Substitutions in a nanobody designed against a GYD family protein

The target is a GYD family protein with this sequence: MLTFILLGRLTSLALEQAREFKERDRRAAKIIKDAGGNLVSLYYTYGQYDFVAIIEAPSQDVMTMILIEIGRFSTVCSETLMAMPPDQLYQIIENFPEHER

The starting nanobody, numbered sequentially like the target, is: QVQLVESGGGLVQAGGSLRLSCAASGFTFRNYVDGWYRQAPGKQRELVAAISTNGTAMYGDSVKGRFTISRGNAKNTVYLQMNSLSVEDTAVYYCARYGLDYSRGRITRLSSYWGQGTQVTVSS

Predicted structure:
Amino acid sequence: MLTFILLGRLTSLALEQAREFKERDRRAAKIIKDAGGNLVSLYYTYGQYDFVAIIEAPSQDVMTMILIEIGRFSTVCSETLMAMPPDQLYQIIENFPEHER
Amino acid sequence: QVQLVESGGGLVQAGGSLRLSCAASGFTFRNYVDGWYRQAPGKQRELVAAISTNGTAMYGDSVKGRFTISRGNAKNTVYLQMNSLSVEDTAVYYCARYGLDYSRGRITRLSSYWGQGTQVTVSS
């Protein structure tokens, strides 16, 4: 499983249908699950982006298909980041060539 | 200049099979996803199947196990094999291609293109 961070903005259509956010989020979670992924968490945010989601997916291709399917209705995603868990980064640093093992 | 052309739709008896084809031309995307979507009268357009350039496929729940998406060797044609058809599969079927940009560990959707659609009608 790979981890992705979705940085999203709501379209004008989505904002006009604000009462539907809960159902749209449930539908998005189902799309992600049906593709073999998992919606780990979702936060609505202030500032440049309107929401942040943490998504697990088995591959970049699967994550790409999730993004296509979620985006075709009303949500525009401006960026999706491939993420690294902190412990993975710590192991990489400890294995630097100059480091004695 | 870019073009998606569907073919293979028509009338078929329940329990039967059809194979849809989508010919793509004029595209310059290096990364993309192709898909089949359908829309019955009065209903929202729904995912049927999607396939990446690497051959990873995704299916809608209602068609899993019955439909298979594939791509031709030259990657300019996308197929949808539809088996065990029922009246509930009656819809206009659309081919779509979504362009993608991968940079700096990011995935950005660029543009989407749609075909004109092909009618599939399943009689009982």
């Amino acid at each position: 499983m790979l981890t992705f961070i979705l940085l999203g903005r709501l379209t004008s259509l989505a904002l006009e249908q604000a009462r539907e956010f809960k159902e749209r989020d449930r539908r998005a979670a189902k799309i992600i699950k049906d593709a073999g992924g998992n919606l780990v968490s979702l936060y609505y945010t202030y500032g440049q982006y309107d929401f942040v989601a943490i998504i697990e997916a088995p591959s970049q291709d699967v994550m790409t298909m999730i993004l296509i399917e979620i985006g075709r209705f009303s949500t525009v995603c401006s960026e999706t980041l491939m993420a690294m868990p902190p412990d993975q980064l710590y192991q990489i640093i400890e294995n630097f060539p100059e480091h004695e093992r | 200049q870019v073009q998606l052309v569907e073919s293979g739709g028509g009338l078929v008896q329940a329990g039967g099979s059809l194979r849809l084809s989508c010919a793509a031309s004029g595209f310059t995307f290096r990364n993309y996803v192709d898909g089949w979507y359908r829309q019955a009268p009065g209903k929202q357009r729904e995912l049927v199947a999607a396939i990446s350039t690497n051959g990873t496929a995704m299916y809608g729940d209602s068609v899993k196990g019955r439909f298979t998406i594939s791509r031709g060797n030259a990657k300019n044609t996308v197929y949808l094999q539809m088996n065990s058809l029922s009246v509930e599969d009656t819809a206009v079927y659309y081919c779509a291609r979504y362009g993608l940009d991968y940079s700096r560990g990011r995935i950005t959707r660029l543009s989407s293109y749609w075909g004109q659609g092909t009618q599939v009608t399943v009689s009982s």

All structures and effects described here come from a structural model, so they are plausible predictions that no measurement has confirmed.

The first step is S52R, in the nanobody's CDR2 loop, where serine lies against the target's D61 and hydrogen-bonds to it. Predicted binding is weaker, and the starting sequence remains the working design. The model cannot place the variant on the target with confidence. Arginine might seem a natural partner for aspartate, but its long side chain may be hard to fit at such close range.

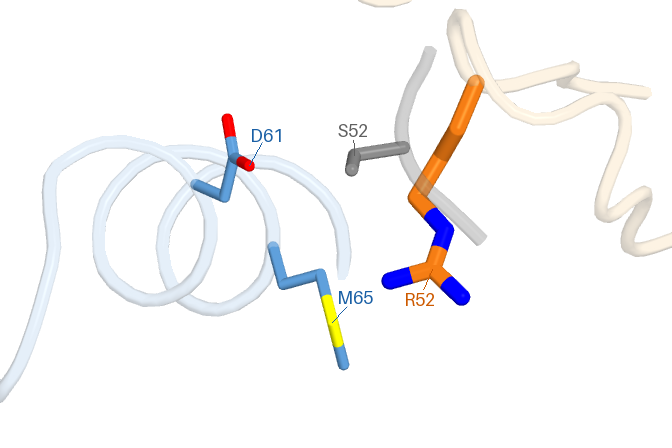
S52R is shown near target D61 and M65, with the old side chain in gray, the new one in orange and the target's residues in blue. Only one of the repeated predictions is pictured each time, with dashes for its possible hydrogen bonds; the description keeps to bonds found in a majority of the models.

Next comes A57T, at a CDR2 alanine that only grazes the target's M65. The variant ranks worse and is dropped. No reliable bound structure emerges, so contacts cannot explain the result, though a branched side chain may suit the local backbone less well.

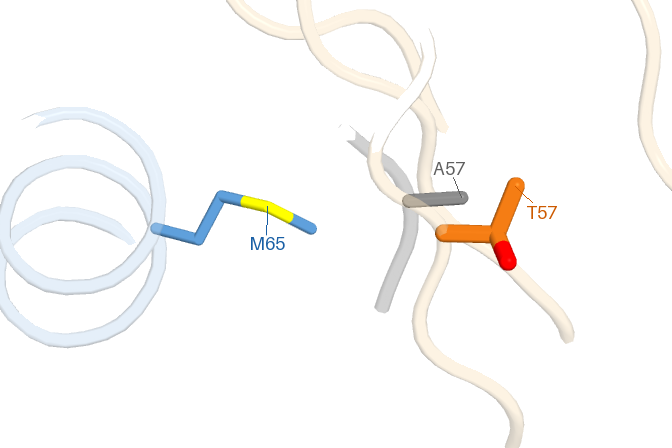
A57T is shown beside target M65.

A50V changes another CDR2 alanine in marginal contact with target M65. The calculation disfavors it, and alanine stays. The binding arrangement is again uncertain. One possibility is that valine's extra methyl groups crowd a spot with room only for a small residue.

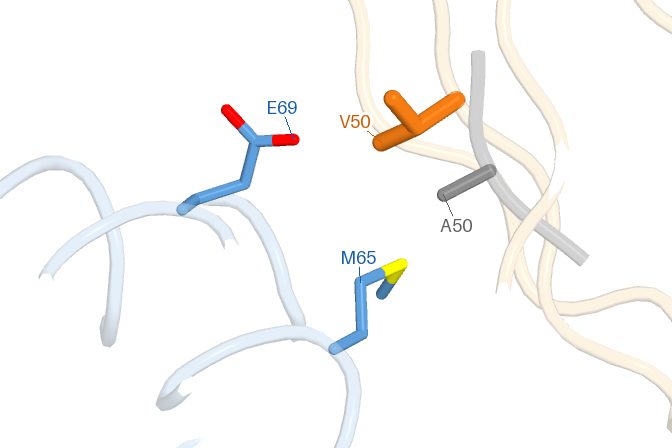
A50V is shown with target M65 and E69.

In CDR3, R109Q replaces an arginine that has no consistent contact with the target. The predicted effect is positive, and Q109 enters the working design. Glutamine brushes L67 and I68 on a target helix, while the binder's I107 gains contact with target Q60. A shorter, uncharged side chain is probably easier to accommodate beside those hydrophobic helix residues.

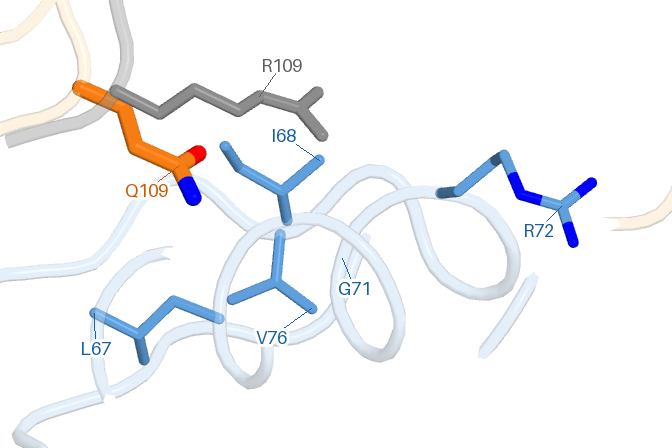
R109Q is shown with target L67, I68, G71, R72 and V76.

T56S alters a CDR2 threonine that hydrogen-bonds to target D61 and rests against both D61 and M65. This variant is predicted to bind worse, so threonine is retained. The model settles on no dependable complex. Because serine keeps the hydroxyl but lacks the methyl group, the likely loss is the packing that threonine's branched shape provides.

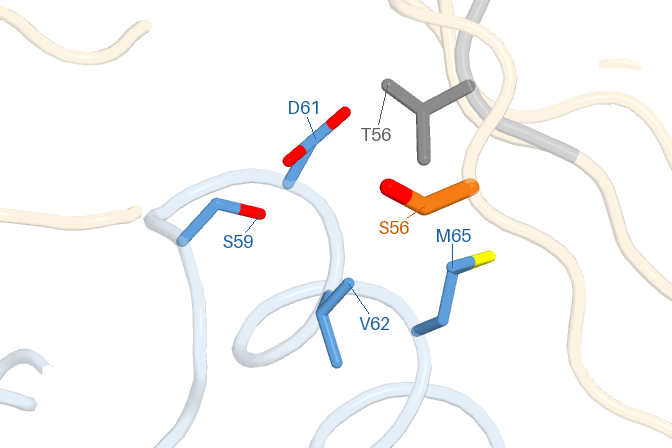
T56S is shown with target S59, D61, V62 and M65.

The next step is I107Y, in CDR3. Isoleucine sits among the target's F4, Q60, M63, L67 and T80, between helix and strands, and its backbone hydrogen-bonds to that of T80. Predicted binding is far weaker, and the substitution is discarded. There is no trustworthy bound structure to inspect, but a large, rigid ring with a polar tip plausibly fits this mostly hydrophobic pocket poorly.

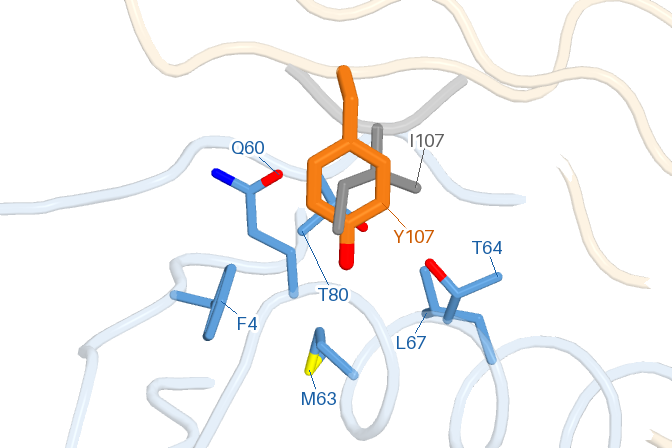
I107Y is shown among target F4, Q60, M63, T64, L67 and T80.

L100V shortens a CDR3 leucine that leans on target T64. It ranks better, and V100 joins Q109 in the working design. Valine still touches T64, while the binder's framework residue L47 loses its contact with target E69. These contacts do not explain the gain. Valine has fewer side-chain conformations to give up on binding, which may help.

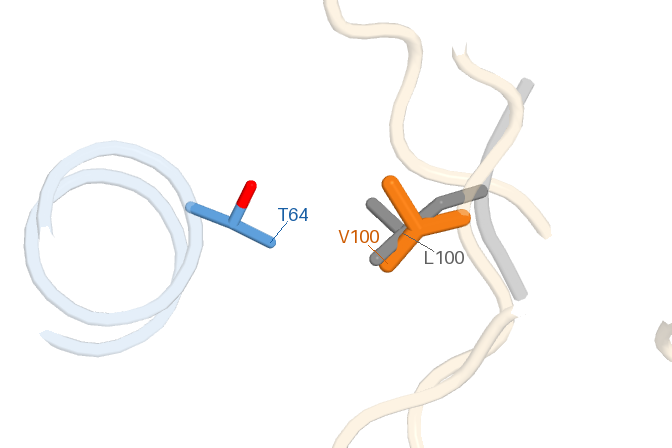
L100V is shown beside target T64.

Back in CDR2, N54K replaces an asparagine that hydrogen-bonds to target D61. Predicted binding is about the same, and the working design keeps asparagine. Lysine lies against D61 without forming a hydrogen bond or salt bridge. The original bond therefore seems dispensable, and placing opposite charges near each other does not ensure that they pair.

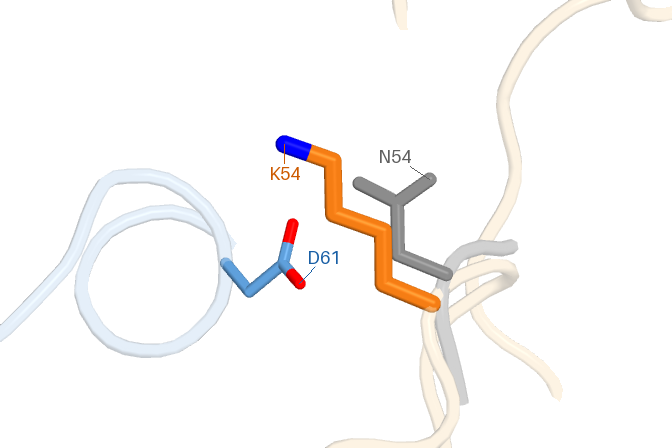
N54K is shown beside target D61.

Y102N changes a CDR3 tyrosine that lies against target Q60 and hydrogen-bonds to target T64. The predicted effect is negative, so tyrosine remains. Asparagine makes only glancing contact with Q60 and loses the bond to T64. Although it can form hydrogen bonds, it is probably too short to make this one, and it lacks the ring's broad packing surface.

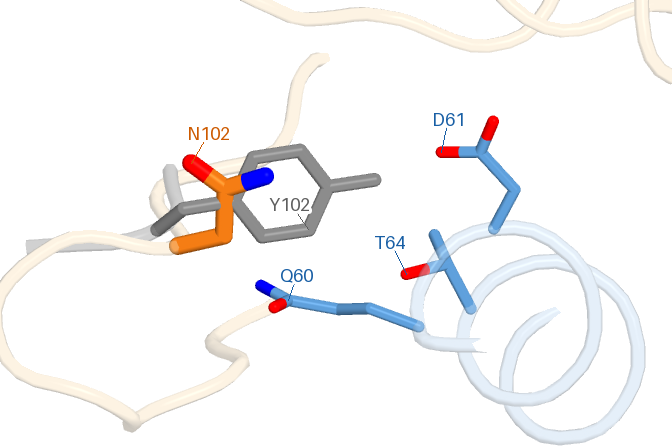
Y102N is shown with target Q60, D61 and T64.

Q109I returns to the CDR3 glutamine that lightly touches target L67 and I68. The calculation favors the substitution, and the working design now carries V100 and I109. Isoleucine makes fuller contact with both helix residues, and binder L47 regains its contact with target E69. The likely reason for the gain is that a branched hydrocarbon covers this nonpolar patch better than a polar amide does.

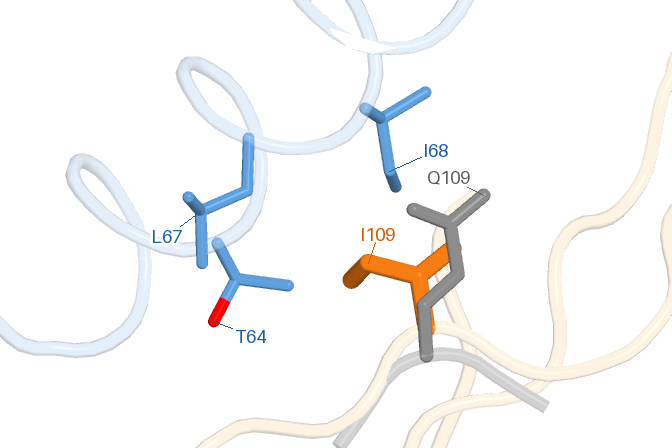
Q109I is shown with target T64, L67 and I68.

I109Y then exchanges that isoleucine, seated on target L67 and I68, for an aromatic residue. The variant is predicted to bind worse, and I109 stays. Tyrosine holds no lasting contact with the target, and binder T56 also loses its packing against target D61. The patch seems to suit a compact aliphatic group, whereas the larger ring may be unable to settle there.

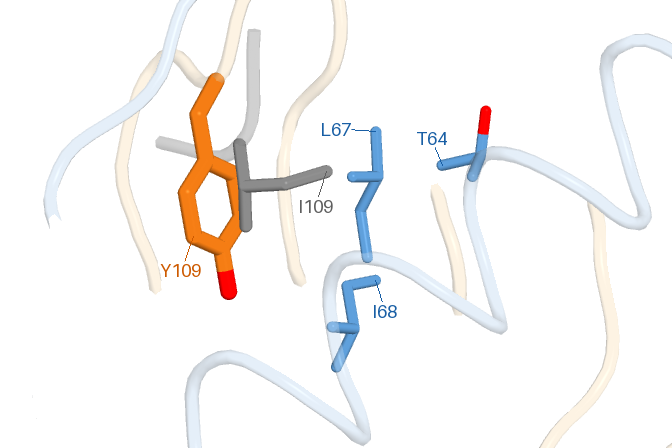
I109Y is shown with target T64, L67 and I68.

In CDR1, V33I adds a carbon to a valine that contacts target M65 and I68. The predicted effect is neutral, so valine is kept. Isoleucine preserves those contacts and also reaches target T64. There appears to be room for the larger residue, but the added contact may be too small to matter.

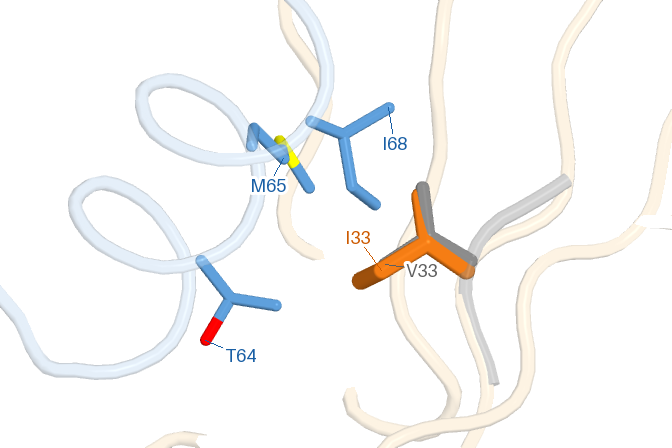
V33I is shown with target T64, M65 and I68.

R106Y replaces a CDR3 arginine that lies across E79 and L81 on a target strand and forms a salt bridge with E79. The variant ranks about level with the working design and is not adopted. Tyrosine covers the same residues without the salt bridge. This suggests that the charge pair adds little, as is common on solvent-exposed surfaces, or that packing by the ring compensates for it.

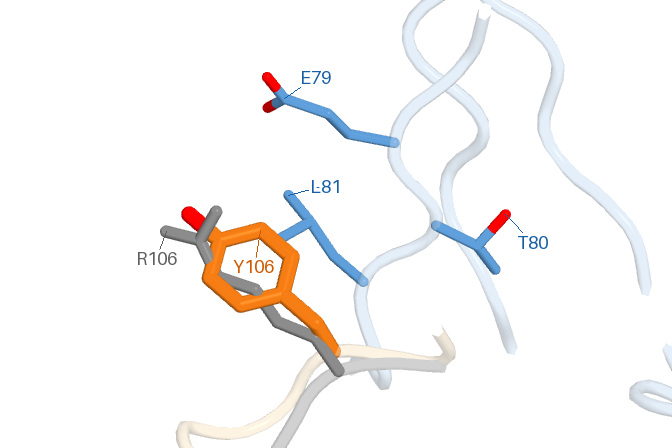
R106Y is shown with target E79, T80 and L81.

T56V revisits the CDR2 threonine that touches target D61 and M65 and hydrogen-bonds to D61. Predicted binding is essentially unchanged, and threonine stays. Valine, which has nearly the same shape, keeps the packing but cannot make the hydrogen bond. Read alongside the weaker prediction for T56S, this implies that branched bulk matters more here than the hydroxyl.

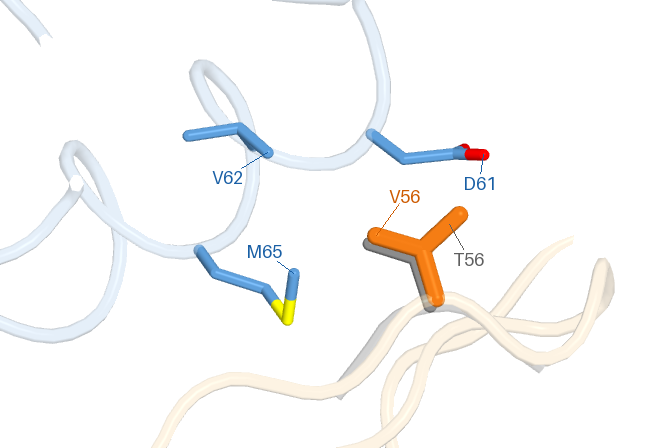
T56V is shown with target D61, V62 and M65.

Y98R changes a CDR3 tyrosine that rests on target I68. The calculation shows no clear preference, so Y98 is retained. Arginine also contacts I68 but brings its positive charge near target R72, while the binder's framework residue Y37 gains packing and a hydrogen bond with target E69. The repulsion and the new contacts may roughly cancel.

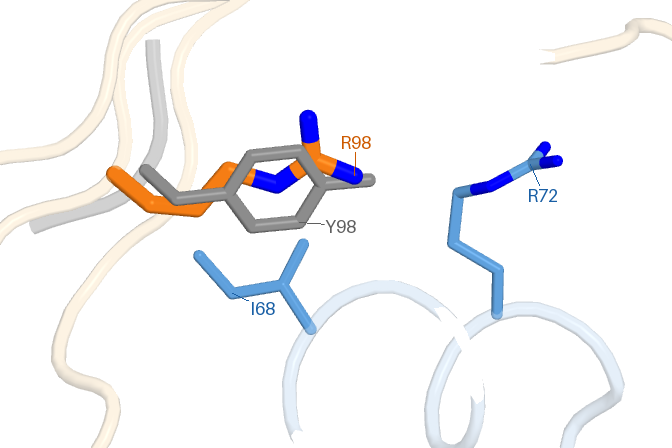
Y98R is shown with target I68 and R72.

R106K puts lysine in place of the CDR3 arginine that contacts target L81 and pairs with the charge of target E79. The ranking hardly moves, and arginine remains in the working design. Lysine reproduces both the packing and the salt bridge. Together with R106Y, this suggests that several sizeable side chains can serve on this strand surface.

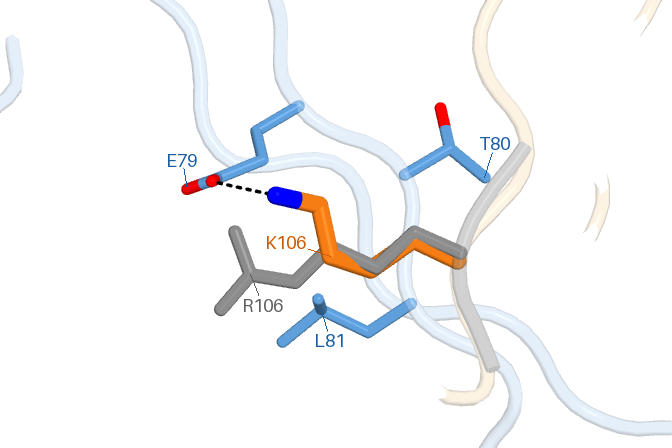
R106K is shown with target E79, T80 and L81.

S52H replaces the CDR2 serine that touches and hydrogen-bonds to target D61. The variant is predicted to bind about as well, and serine is kept. Histidine stays in contact with D61 but loses the hydrogen bond. Loss of that bond alone is thus unlikely to explain the S52R result, which more probably reflects arginine's length or charge.

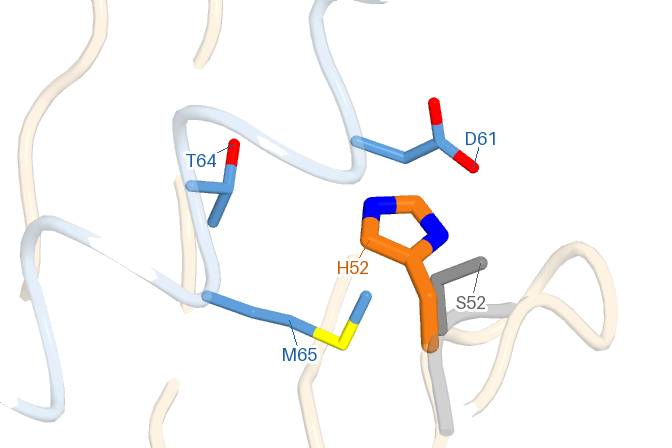
S52H is shown with target D61, T64 and M65.

I107Y is now made in the working design that carries V100 and I109. Here the CDR3 isoleucine contacts target F4, Q60, M63, T64, L67 and T80, with a backbone hydrogen bond to T80. The variant ranks far worse and is rejected. Tyrosine keeps the backbone bond, still touches Q60, L67 and T80, and adds a hydrogen bond to Q60, but it loses F4, M63 and T64. The new polar bond apparently cannot make up for a poorer fit in the hydrophobic pocket.

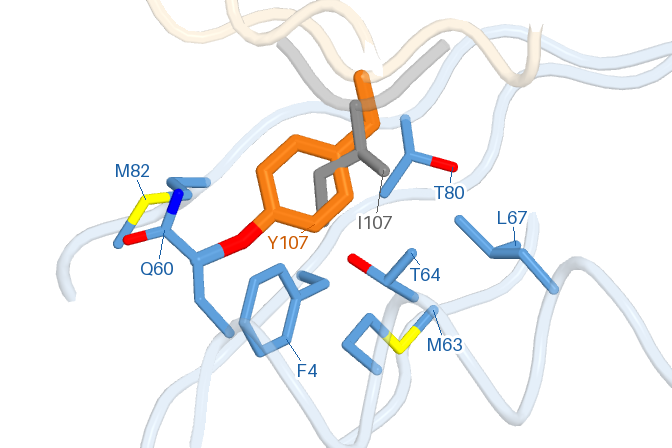
I107Y is shown among target F4, Q60, M63, T64, L67, T80 and M82.

The best design overall carries L100V and R109I, the latter reached by way of glutamine. It ranks far better than the start, and the model is moderately confident of its interface.

Its sequence is: QVQLVESGGGLVQAGGSLRLSCAASGFTFRNYVDGWYRQAPGKQRELVAAISTNGTAMYGDSVKGRFTISRGNAKNTVYLQMNSLSVEDTAVYYCARYGVDYSRGRITILSSYWGQGTQVTVSS

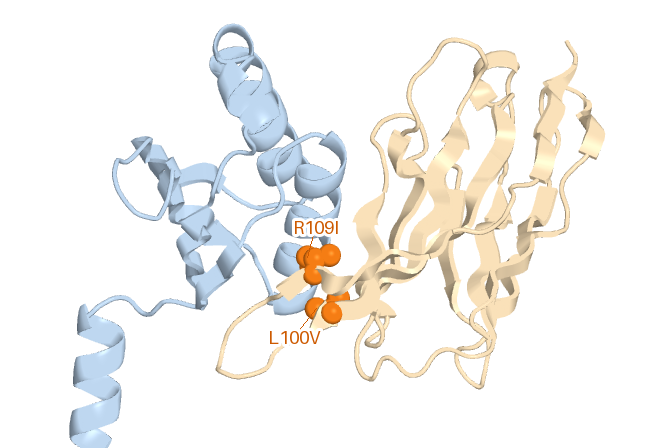
The whole final complex is shown with the target in pale blue, the binder in pale orange and the side chains that differ from the start, V100 and I109, as orange spheres.

The predictions favor a binder that covers the target helix running through Q60 to R72 and reaches the strand at E79 to L81, with CDR3 supplying closely fitted aliphatic side chains. The strongest preference is for isoleucine over tyrosine at binder position 107, which reaches target F4, M63 and L67 while its backbone pairs with T80. At binder position 109, against target L67 and I68, isoleucine is favored over glutamine, arginine and tyrosine. Valine is preferred to leucine at 100, and tyrosine to asparagine at 102, where the longer residue spans target Q60 and T64.

In CDR2, which faces target D61 and M65, the calculation favors keeping alanine at binder positions 50 and 57 and a branched threonine or valine at 56. Position 52 accepts serine or histidine but disfavors arginine. The hydrogen bonds from 52, 54 and 56 each appear dispensable when a suitable replacement keeps contact, and binder positions 33, 98 and 106 tolerate the alternatives tried. The framework adds contacts whose importance is untested: Y37 and R45 with target R72, L47 with target E69, and the binder's own D61 with target K30. Overall, the predictions reward matching the shape of nonpolar surfaces more than adding charges or hydrogen bonds, and they disfavor both oversized side chains at closely fitted positions and the trimming of packing at 56 and 102.